# A nanobody at the surface of a DUF4377 protein

The target is a DUF4377 domain-containing protein from Leeuwenhoekiella, and the sequence used here may be one domain of it. The site spans several strands and their neighbouring loops, and the binder is a 125-residue nanobody.

Target sequence: MKHILTLVLLCICLFSCTNDDDEDSQTVNLKVNHYRNTGVGEGQYLTLLIQEEEAIGSSEWSRLYRPIEDFNYVPGKIYDLTVEKMKVKNPPADGSSIRYKLIRINNTEDVDADTTFEIDLKSHGNNFVRLDSGFSILNEIEIDCNLLCDEMTQKLETQDRVIGNFKHAFPNGIVLLAIN

Starting nanobody: QVQLVETGGGLVQTGGSLRLSCKASGRTSFIDAMGWFRQAPGKERDFVAKIRWSSGSTTYADSVKGRFTISRDNASNMVYLLMNNLKPEDTAVYYCAASDGYFGRLLDTRDYQYWGQGTQVTVSS

In silico complex, binder last:
């Protein structure tokens, strides 16, 4: 048996393993913003706000309607992540074929407690505010509406679009500063 | 990075037909959906149609249902918009758009990450 044939077979086996990774997944960098926004897919969602690769550092943020797997999001932090971007086999007919999985957190940055941001409280006939034992967005983010509770309720009943201006109220709440 | 190039715009009479094409190139393996938007002078960019890349599922704006057909050719990374029974109100710059994996209804410009430079469609009375 010739030693050359054995080495050639080993080399062939090593090369065939790399092609599947290139088709099904790719490593990308993401920036994740310090607050979530509302959106409508098959239902109502809180979305991460992300920038991918060349979009990092721009003024525009994209909505991500699925969680990043293995990533525990904490509001009030801007994250720099490395993630695996993966294609889903047999996605639902009107569903996304793309998923993200955390590889590593490269950096986190706490935002100033007085940092303000806007959240759509109602858009296109979709009211994202819930009232149970208090006001919240989708039973996930507690709203301290302070002196604006009645104004918020009135605008949610009478307007097609309502935008709230907020600051963080850690660990998992927000304070309403103004309504538009 | 995805690059999108539209072709097929032009001048057509009311009742006529046009077929727009959009070629996607670059990092196209993660395209999740493609769509068409249009912008008339002085107006915002409005949704026209979208198609999910893997399933072929389509969605249309009410104003174009029954007249426009979106389709795709996955092998060539092309998306098409066949526009039949054109009206003067269809006059606009038409933009191709692509989304690379953000789940949503994809009816809003904010749901799309990549854009072509646009092609003019003019429908004369």

Nothing here was measured: all structures and outcomes are computed predictions. Residues are numbered sequentially along each chain, not by an antibody scheme.

Each step edits the best nanobody so far, called the reference, and is compared with it. Edits carry forward only when the variant becomes the new reference.

## The three CDRs and the target loop around Ser96

Step 1. What happens to binding with Phe103 to Thr and Asp111 to Trp? In CDR3, Phe103 rests against target Tyr45, Tyr65, Arg66, Gly95 and Ser96, while Asp111 grazes target Arg63 and Tyr65.

Result: Predicted binding decreases. The variant has no reliable placement on the target. Lost aromatic packing or the added bulk of tryptophan could be responsible.

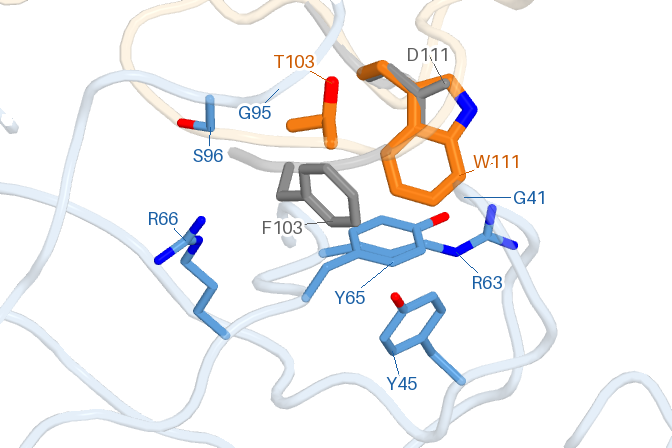
Phe103 to Thr and Asp111 to Trp, overlaid on the reference pose, with old side chains gray, new ones orange and target residues, including Arg63, Tyr65 and Ser96, blue. Only one of the repeated predictions is pictured each time, with dashes for its possible hydrogen bonds; the text counts only contacts that most of the models share.

Step 2. Does the binder attach better after Asp32 to Phe? This CDR1 aspartate hydrogen-bonds to target Ser96 and Ser97 and touches Ile98.

Result: No, it is predicted to attach less well. No dependable pose emerges. A large ring with no hydrogen-bonding groups probably fits this polar spot poorly.

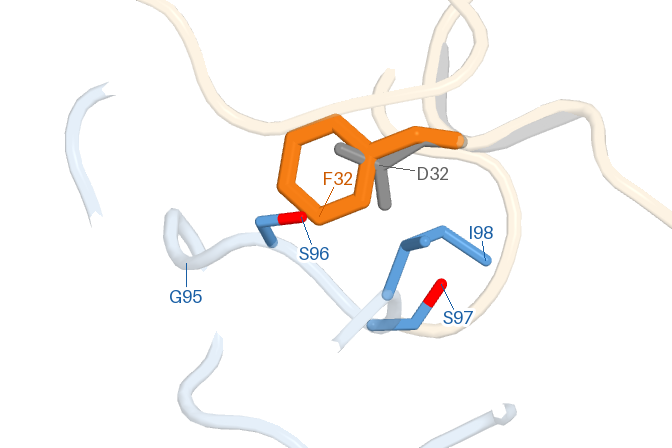
Asp32 to Phe, overlaid on the reference pose beside target Ser96, Ser97 and Ile98.

Step 3. Where do Arg52 to Lys and Tyr102 to Ile land relative to the reference? Arg52 in CDR2 forms a salt bridge with target Asp94, and Tyr102 in CDR3 lies against target Ser62, Arg63, Leu64 and Tyr100.

Result: On par, in the prediction. Lys52 makes no lasting contact and Ile102 touches only target Ser62, which suggests that neither original side chain is essential.

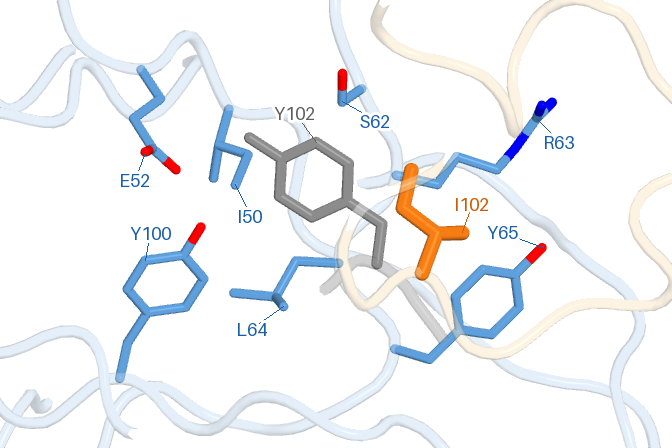
Tyr102 to Ile near target Ser62, Arg63, Leu64 and Tyr100.

## CDR1 and the strands around target Gln26 and Lys87

Step 4. Do Arg27 to Asn, Phe30 to Ser and Ser57 to Thr help or hurt? In CDR1, Arg27 hydrogen-bonds to target Gln26, and Phe30 nestles among target Ser25, Gln26, Lys85, Met86, Lys87 and Ile98. Ser57 in CDR2 skims target Ala93 and Asp94.

Result: They hurt predicted binding. The pose becomes uncertain. Losing the broad contact of Phe30 is a plausible cause, though the edits are not tested separately.

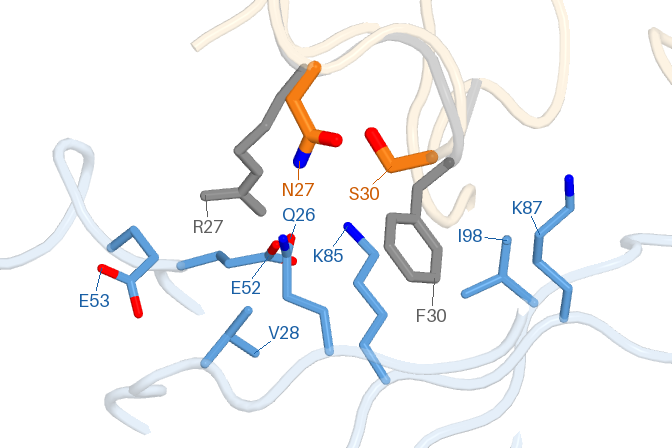
Phe30 to Ser and Arg27 to Asn, overlaid on the reference pose near target Gln26, Lys85 and Lys87.

Step 5. Is there any binding penalty from Phe30 to Trp, which enlarges the ring on that same patch?

Result: None is predicted, and no bonus either. Trp30 keeps the old contacts and adds target Asp24. Elsewhere, CDR3 gains bonds to target Arg63 while binder Asp32 loses some of its own. The patch seems to accept either aromatic ring.

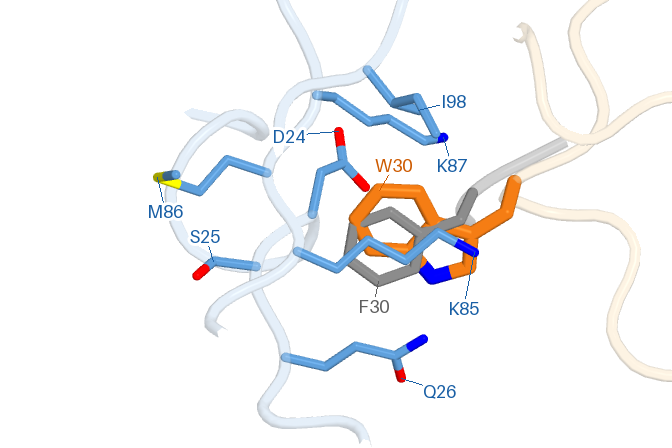
Phe30 to Trp among target Asp24, Gln26, Lys85, Lys87 and Ile98.

## CDR3 and the surface around target Arg63 and Tyr65

Step 6. Does binding go down after Gly101 to Glu? This CDR3 glycine hydrogen-bonds through its backbone to target Ser96.

Result: No, predicted binding goes up by a large margin, and the variant becomes the reference. Glu101 hydrogen-bonds to the backbone of target Tyr65 and lies against Tyr65 and Ile98. It probably fills space that glycine leaves empty, while its carboxylate finds a backbone partner.

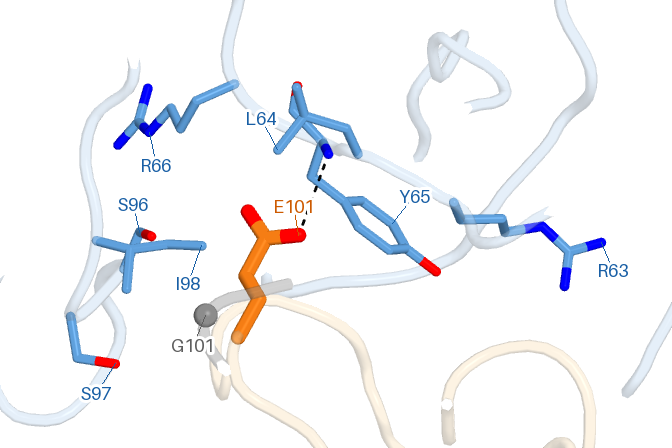
Gly101 to Glu beside target Tyr65, Ser96 and Ile98.

Step 7. What happens to binding with Tyr102 to Gly, Arg110 to Leu and Gln113 to Leu? Tyr102 now only brushes target Ala93, Gly95 and Ser97. Arg110 pairs with target Asp120 but sits near the like charges of target Arg63 and Arg161. Gln113 touches target Ser62.

Result: Predicted binding increases, and all three edits are kept. The Gly102 backbone bonds to target Ser97. Leu110 lies against target Trp61 and Arg63, with a backbone-to-backbone hydrogen bond to the latter, and Leu113 reaches target Ile50, Glu52 and Ser62. Less charge repulsion and more nonpolar packing may both contribute.

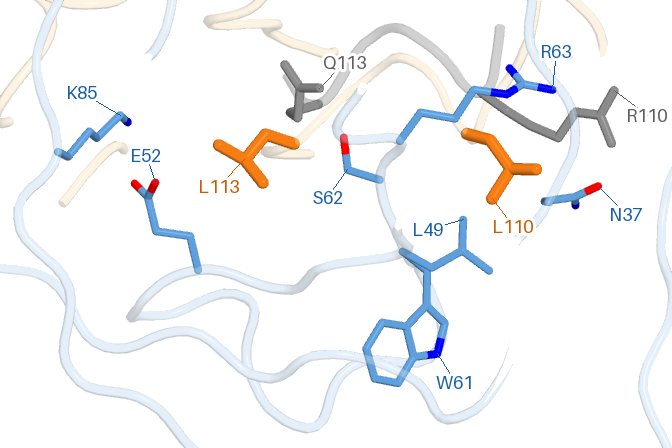
Arg110 to Leu and Gln113 to Leu near target Glu52, Trp61, Ser62 and Arg63.

Step 8. Does the binder attach better after Tyr112 to Ser? The tyrosine makes only glancing contact with target Trp61 and Ser62.

Result: No, it is predicted to attach far less well. There is no trustworthy pose, and such light contacts do not explain the drop. The ring may support the shape of CDR3.

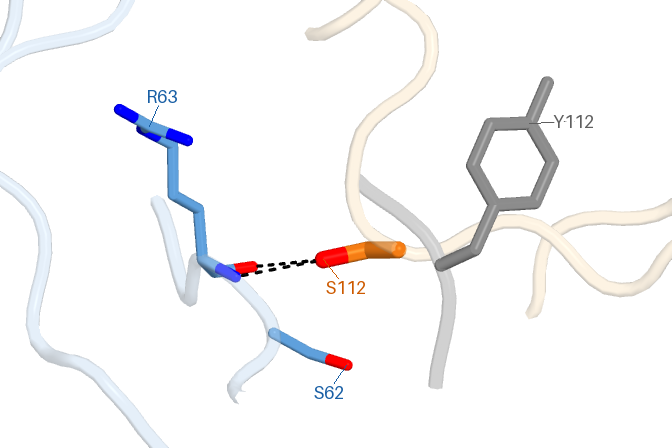
Tyr112 to Ser beside target Ser62 and Arg63.

Step 9. Where do Asp111 to Glu and Tyr114 to Ile land relative to the reference? Asp111 now forms a salt bridge with target Arg63, and Tyr114 hydrogen-bonds to target Glu52.

Result: Far below it in the prediction, with no clear placement on the target. A longer acid might misalign the salt bridge, or branched isoleucine might disturb the base of the loop.

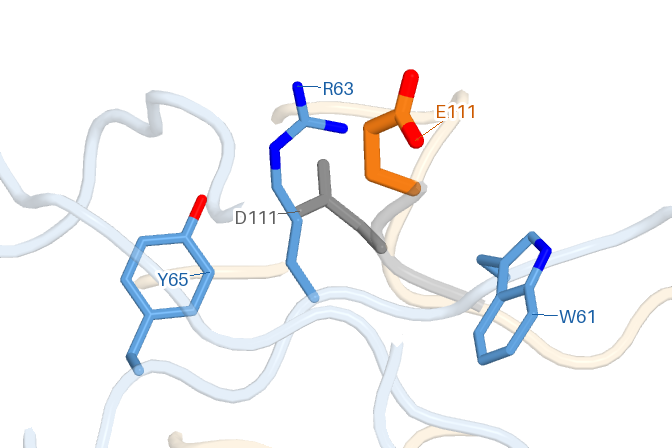
Asp111 to Glu near target Trp61, Arg63 and Tyr65.

## The flanks, near target His124 and Gln26

Step 10. Do Ile31 to Leu and Leu107 to Phe help or hurt? Ile31 in CDR1 has no consistent target contact, and Leu107 in CDR3 leans on target His124.

Result: Neither, according to the prediction. Leu31 still finds no steady partner and Phe107 still meets the histidine, so the larger side chain appears to add little.

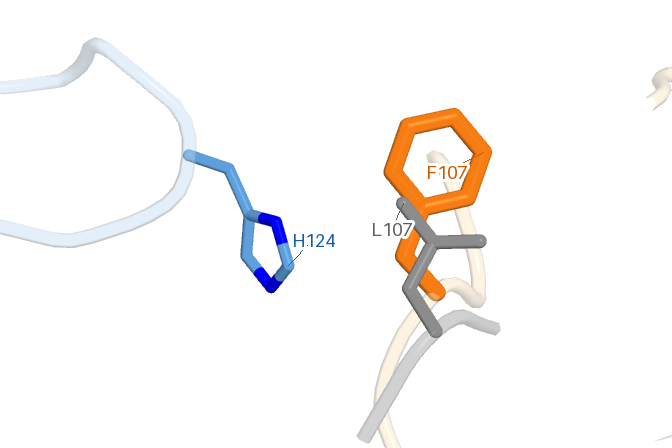
Leu107 to Phe beside target His124.

Step 11. Is there any binding penalty from Arg27 to Tyr and Ser29 to Ile? In CDR1, Arg27 now just grazes target Gln26, and the Ser29 backbone bonds to target Lys87.

Result: Yes, a predicted penalty. Tyr27 settles against target Gln26, and Ile29 keeps the backbone bond while touching target Asp24. However, binder Gln1, Phe30 and Glu101 lose contact with target Glu53, Asp24 and Ser96, respectively. The new side chains may nudge the binder out of position.

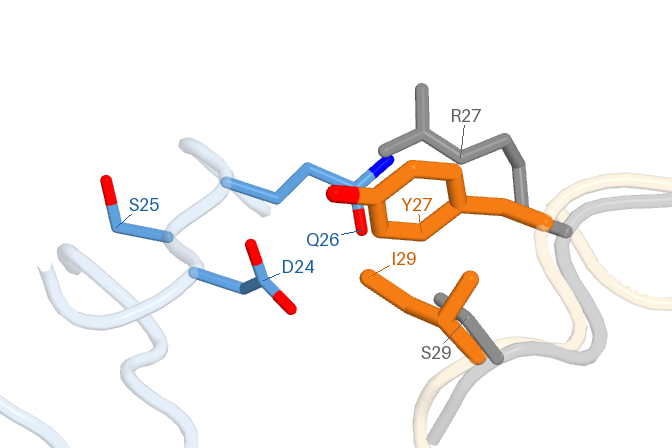
Ser29 to Ile and Arg27 to Tyr near target Asp24, Ser25 and Gln26.

## The middle of CDR3, near target Val40 and Tyr65

Step 12. Does binding go down after Arg105 to Leu and Thr109 to Pro? Arg105 rests on target Val40, their backbones joined by a hydrogen bond. Thr109 skims target Glu60 and Trp61.

Result: No, predicted binding goes up, and both edits join the reference. Leu105 keeps the Val40 contacts and adds target His124, which binder Asp108 now also touches. Pro109 hardly meets the target, but the neighbouring Leu110 backbone gains a bond to target Ser62. Leucine may suit the valine and histidine surface, and proline may steady the loop.

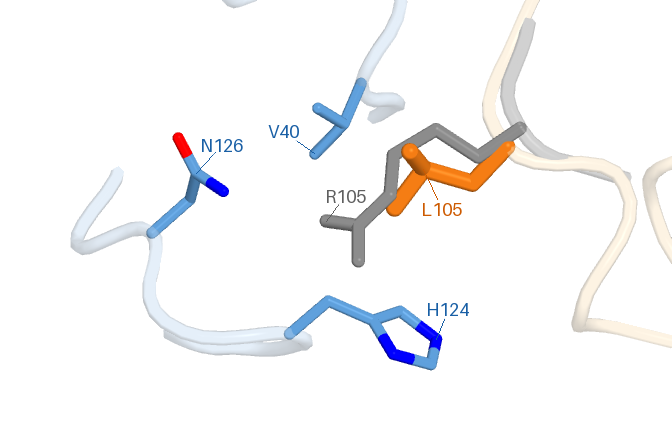
Arg105 to Leu near target Val40, His124 and Asn126.

Step 13. What happens to binding with Phe103 to Leu and Tyr114 to His? Phe103 contacts target Gly41, Tyr45, Tyr65 and the stretch from Asp94 to Ser96. Tyr114 touches and hydrogen-bonds to target Glu52.

Result: Predicted binding increases, and both edits carry forward. Leu103 fits against target Tyr65, Arg66, Gly95 and Ser96, while His114 scarcely reaches target Glu52. Binder Glu101 gains a hydrogen bond to the backbone of target Arg66, so perhaps the smaller residues let the loop seat better.

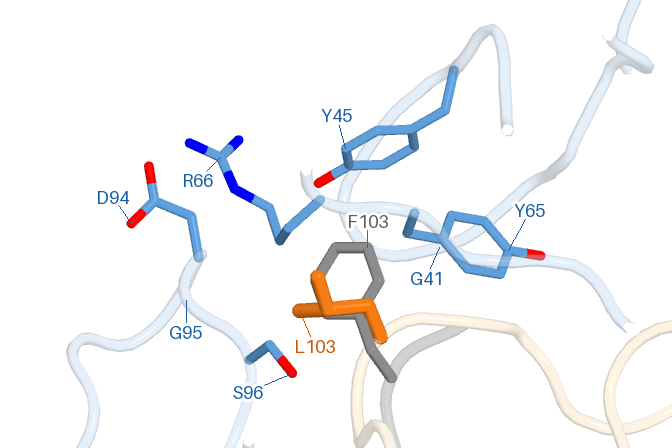
Phe103 to Leu among target Tyr45, Tyr65, Arg66, Gly95 and Ser96.

Step 14. Does the binder attach better after Gly104 to Phe? The glycine lightly touches target Val40, Gly41 and Tyr65.

Result: No, it is predicted to attach far less well. Phe104 presses on those same residues, but binder Glu101 loses its bond to the target Tyr65 backbone, and binder Asp100 loses packing against target Lys85. The ring probably wedges the loop away from more useful contacts.

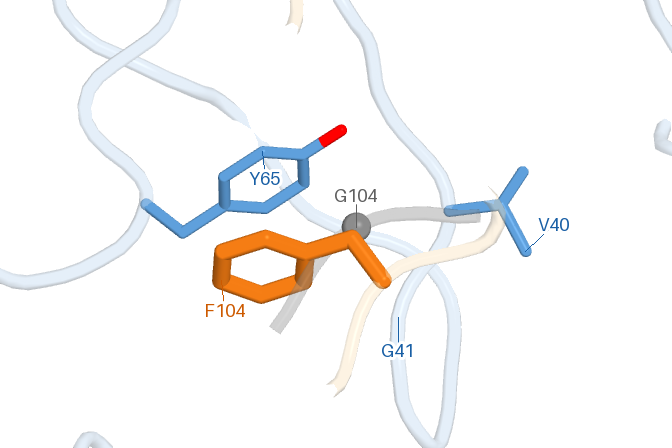
Gly104 to Phe beside target Val40, Gly41 and Tyr65.

## Backbone and side-chain contacts in CDR1 and CDR3

Step 15. Where does Ser29 to Gly land relative to the reference? The serine bonds to target Lys87 through its backbone.

Result: On par, as modelled. Gly29 makes the same bond, which suggests that the serine side chain is dispensable.

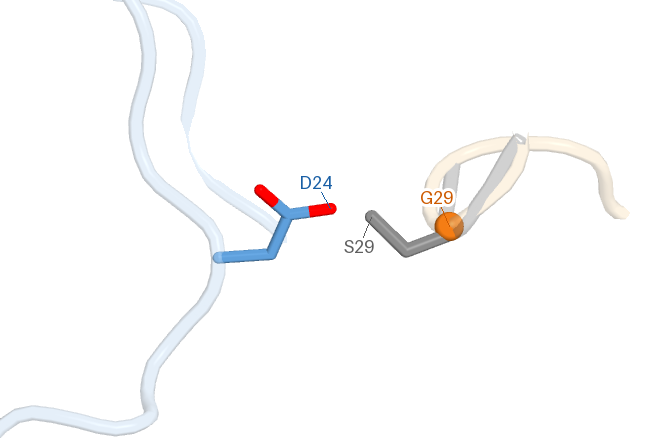
Ser29 to Gly near target Asp24.

Step 16. Do Leu105 to Met and Leu113 to Val help or hurt? Leu105 sits on target Val40 and His124, and Leu113 on target Ile50, Glu52 and Ser62.

Result: They hurt predicted binding. Met105 preserves the contacts, but Val113 reaches only target Ser62, and binder Leu110 loses its backbone bond to that serine. The shorter reach of valine looks the likelier cause, though methionine could contribute.

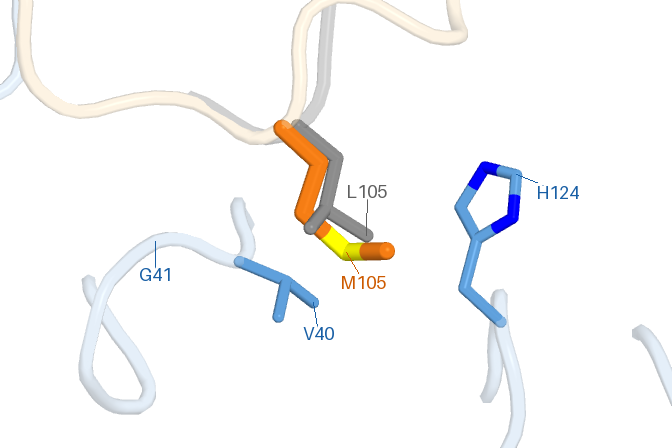
Leu105 to Met near target Val40, Gly41 and His124.

Step 17. Is there any binding penalty from Glu101 to Gly, Leu103 to Ser and Leu105 to Asp? Glu101 bonds to the backbones of target Tyr65 and Arg66, Leu103 lies between those residues and target Gly95 and Ser96, and Leu105 spans target Val40 and His124.

Result: Yes, a penalty is predicted. Gly101 instead pairs backbones with target Ser97, Ser103 touches target Tyr65 and bonds to Ser96, and Asp105 keeps only target Val40. The new hydrogen bonds apparently cannot replace the lost glutamate bonds and nonpolar packing.

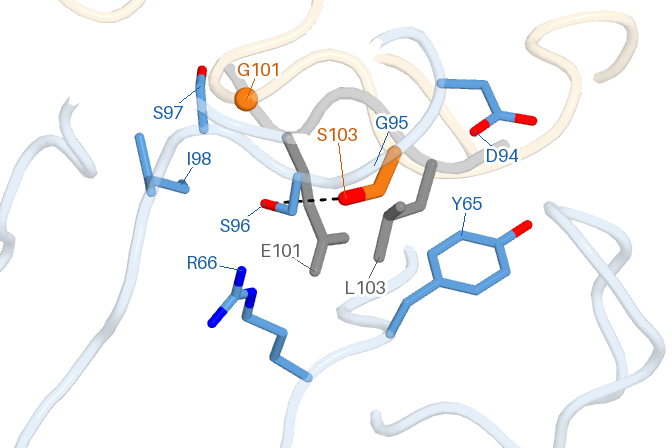
Glu101 to Gly and Leu103 to Ser near target Tyr65, Arg66, Ser96 and Ser97.

Step 18. Does binding go down after Leu110 to Met and Leu113 to Ile? Leu110 lies along target Trp61, Ser62 and Arg63, and Leu113 meets target Ile50, Glu52 and Ser62.

Result: No, predicted binding stays level. Met110 touches target Leu49 and Arg63 and keeps the backbone bond to Arg63, while Ile113 retains target Glu52 and Ser62. Both positions seem to tolerate a nonpolar residue of similar size.

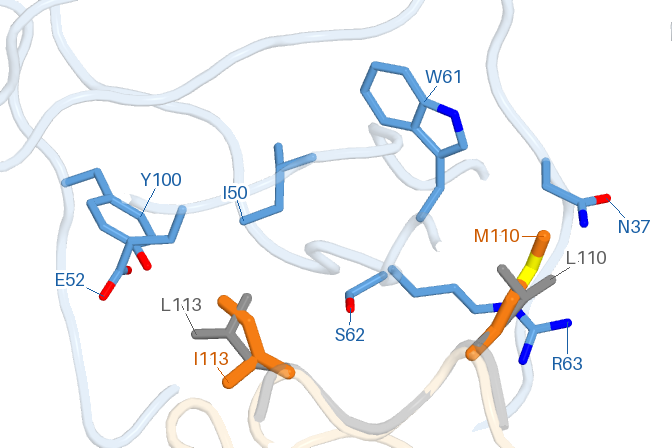
Leu110 to Met and Leu113 to Ile near target Ile50, Glu52, Trp61 and Arg63.

## The whole interface

The best design is the reference from step 13, predicted to bind far better than the start. Its edits all lie in CDR3: Gly101 to Glu, Tyr102 to Gly, Phe103 to Leu, Arg105 to Leu, Thr109 to Pro, Arg110 to Leu, Gln113 to Leu and Tyr114 to His.

Final nanobody: QVQLVETGGGLVQTGGSLRLSCKASGRTSFIDAMGWFRQAPGKERDFVAKIRWSSGSTTYADSVKGRFTISRDNASNMVYLLMNNLKPEDTAVYYCAASDEGLGLLLDPLDYLHWGQGTQVTVSS

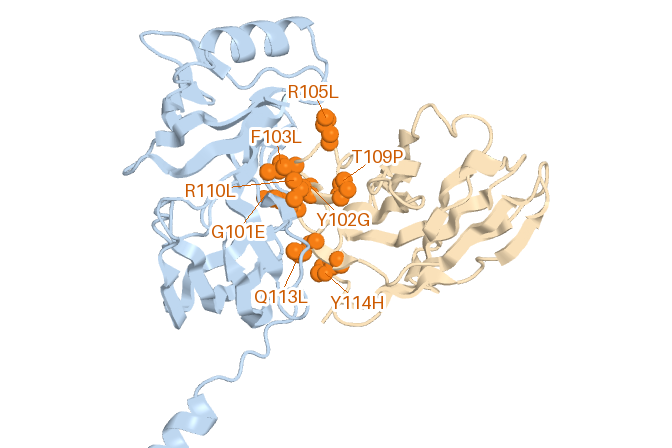
The final complex, with the target pale blue, the binder pale orange and side chains that differ from the start as orange spheres.

The predictions favor an interface carried mainly by CDR3. The clearest preference is glutamate at binder position 101, reaching the backbone of target Tyr65 and Arg66; it is the only improvement made by a single edit. Around it, they favor medium-sized nonpolar side chains: leucine at 103 against target Tyr65, at 105 against target Val40 and His124, at 110 against target Trp61 and Arg63, and at 113 against target Glu52 and Ser62. Each arrived with other edits, so its own share is uncertain.

They also favor keeping an aromatic ring at binder position 30, glycine at 104 and tyrosine at 112 and, more tentatively, Asp111 opposite target Arg63. The changes to avoid are bulky rings at binder positions 32 and 104 and, judging from combined edits, small polar residues at 30 or 103, a shorter side chain at 113 and a positive charge at 110 beside the target's arginines.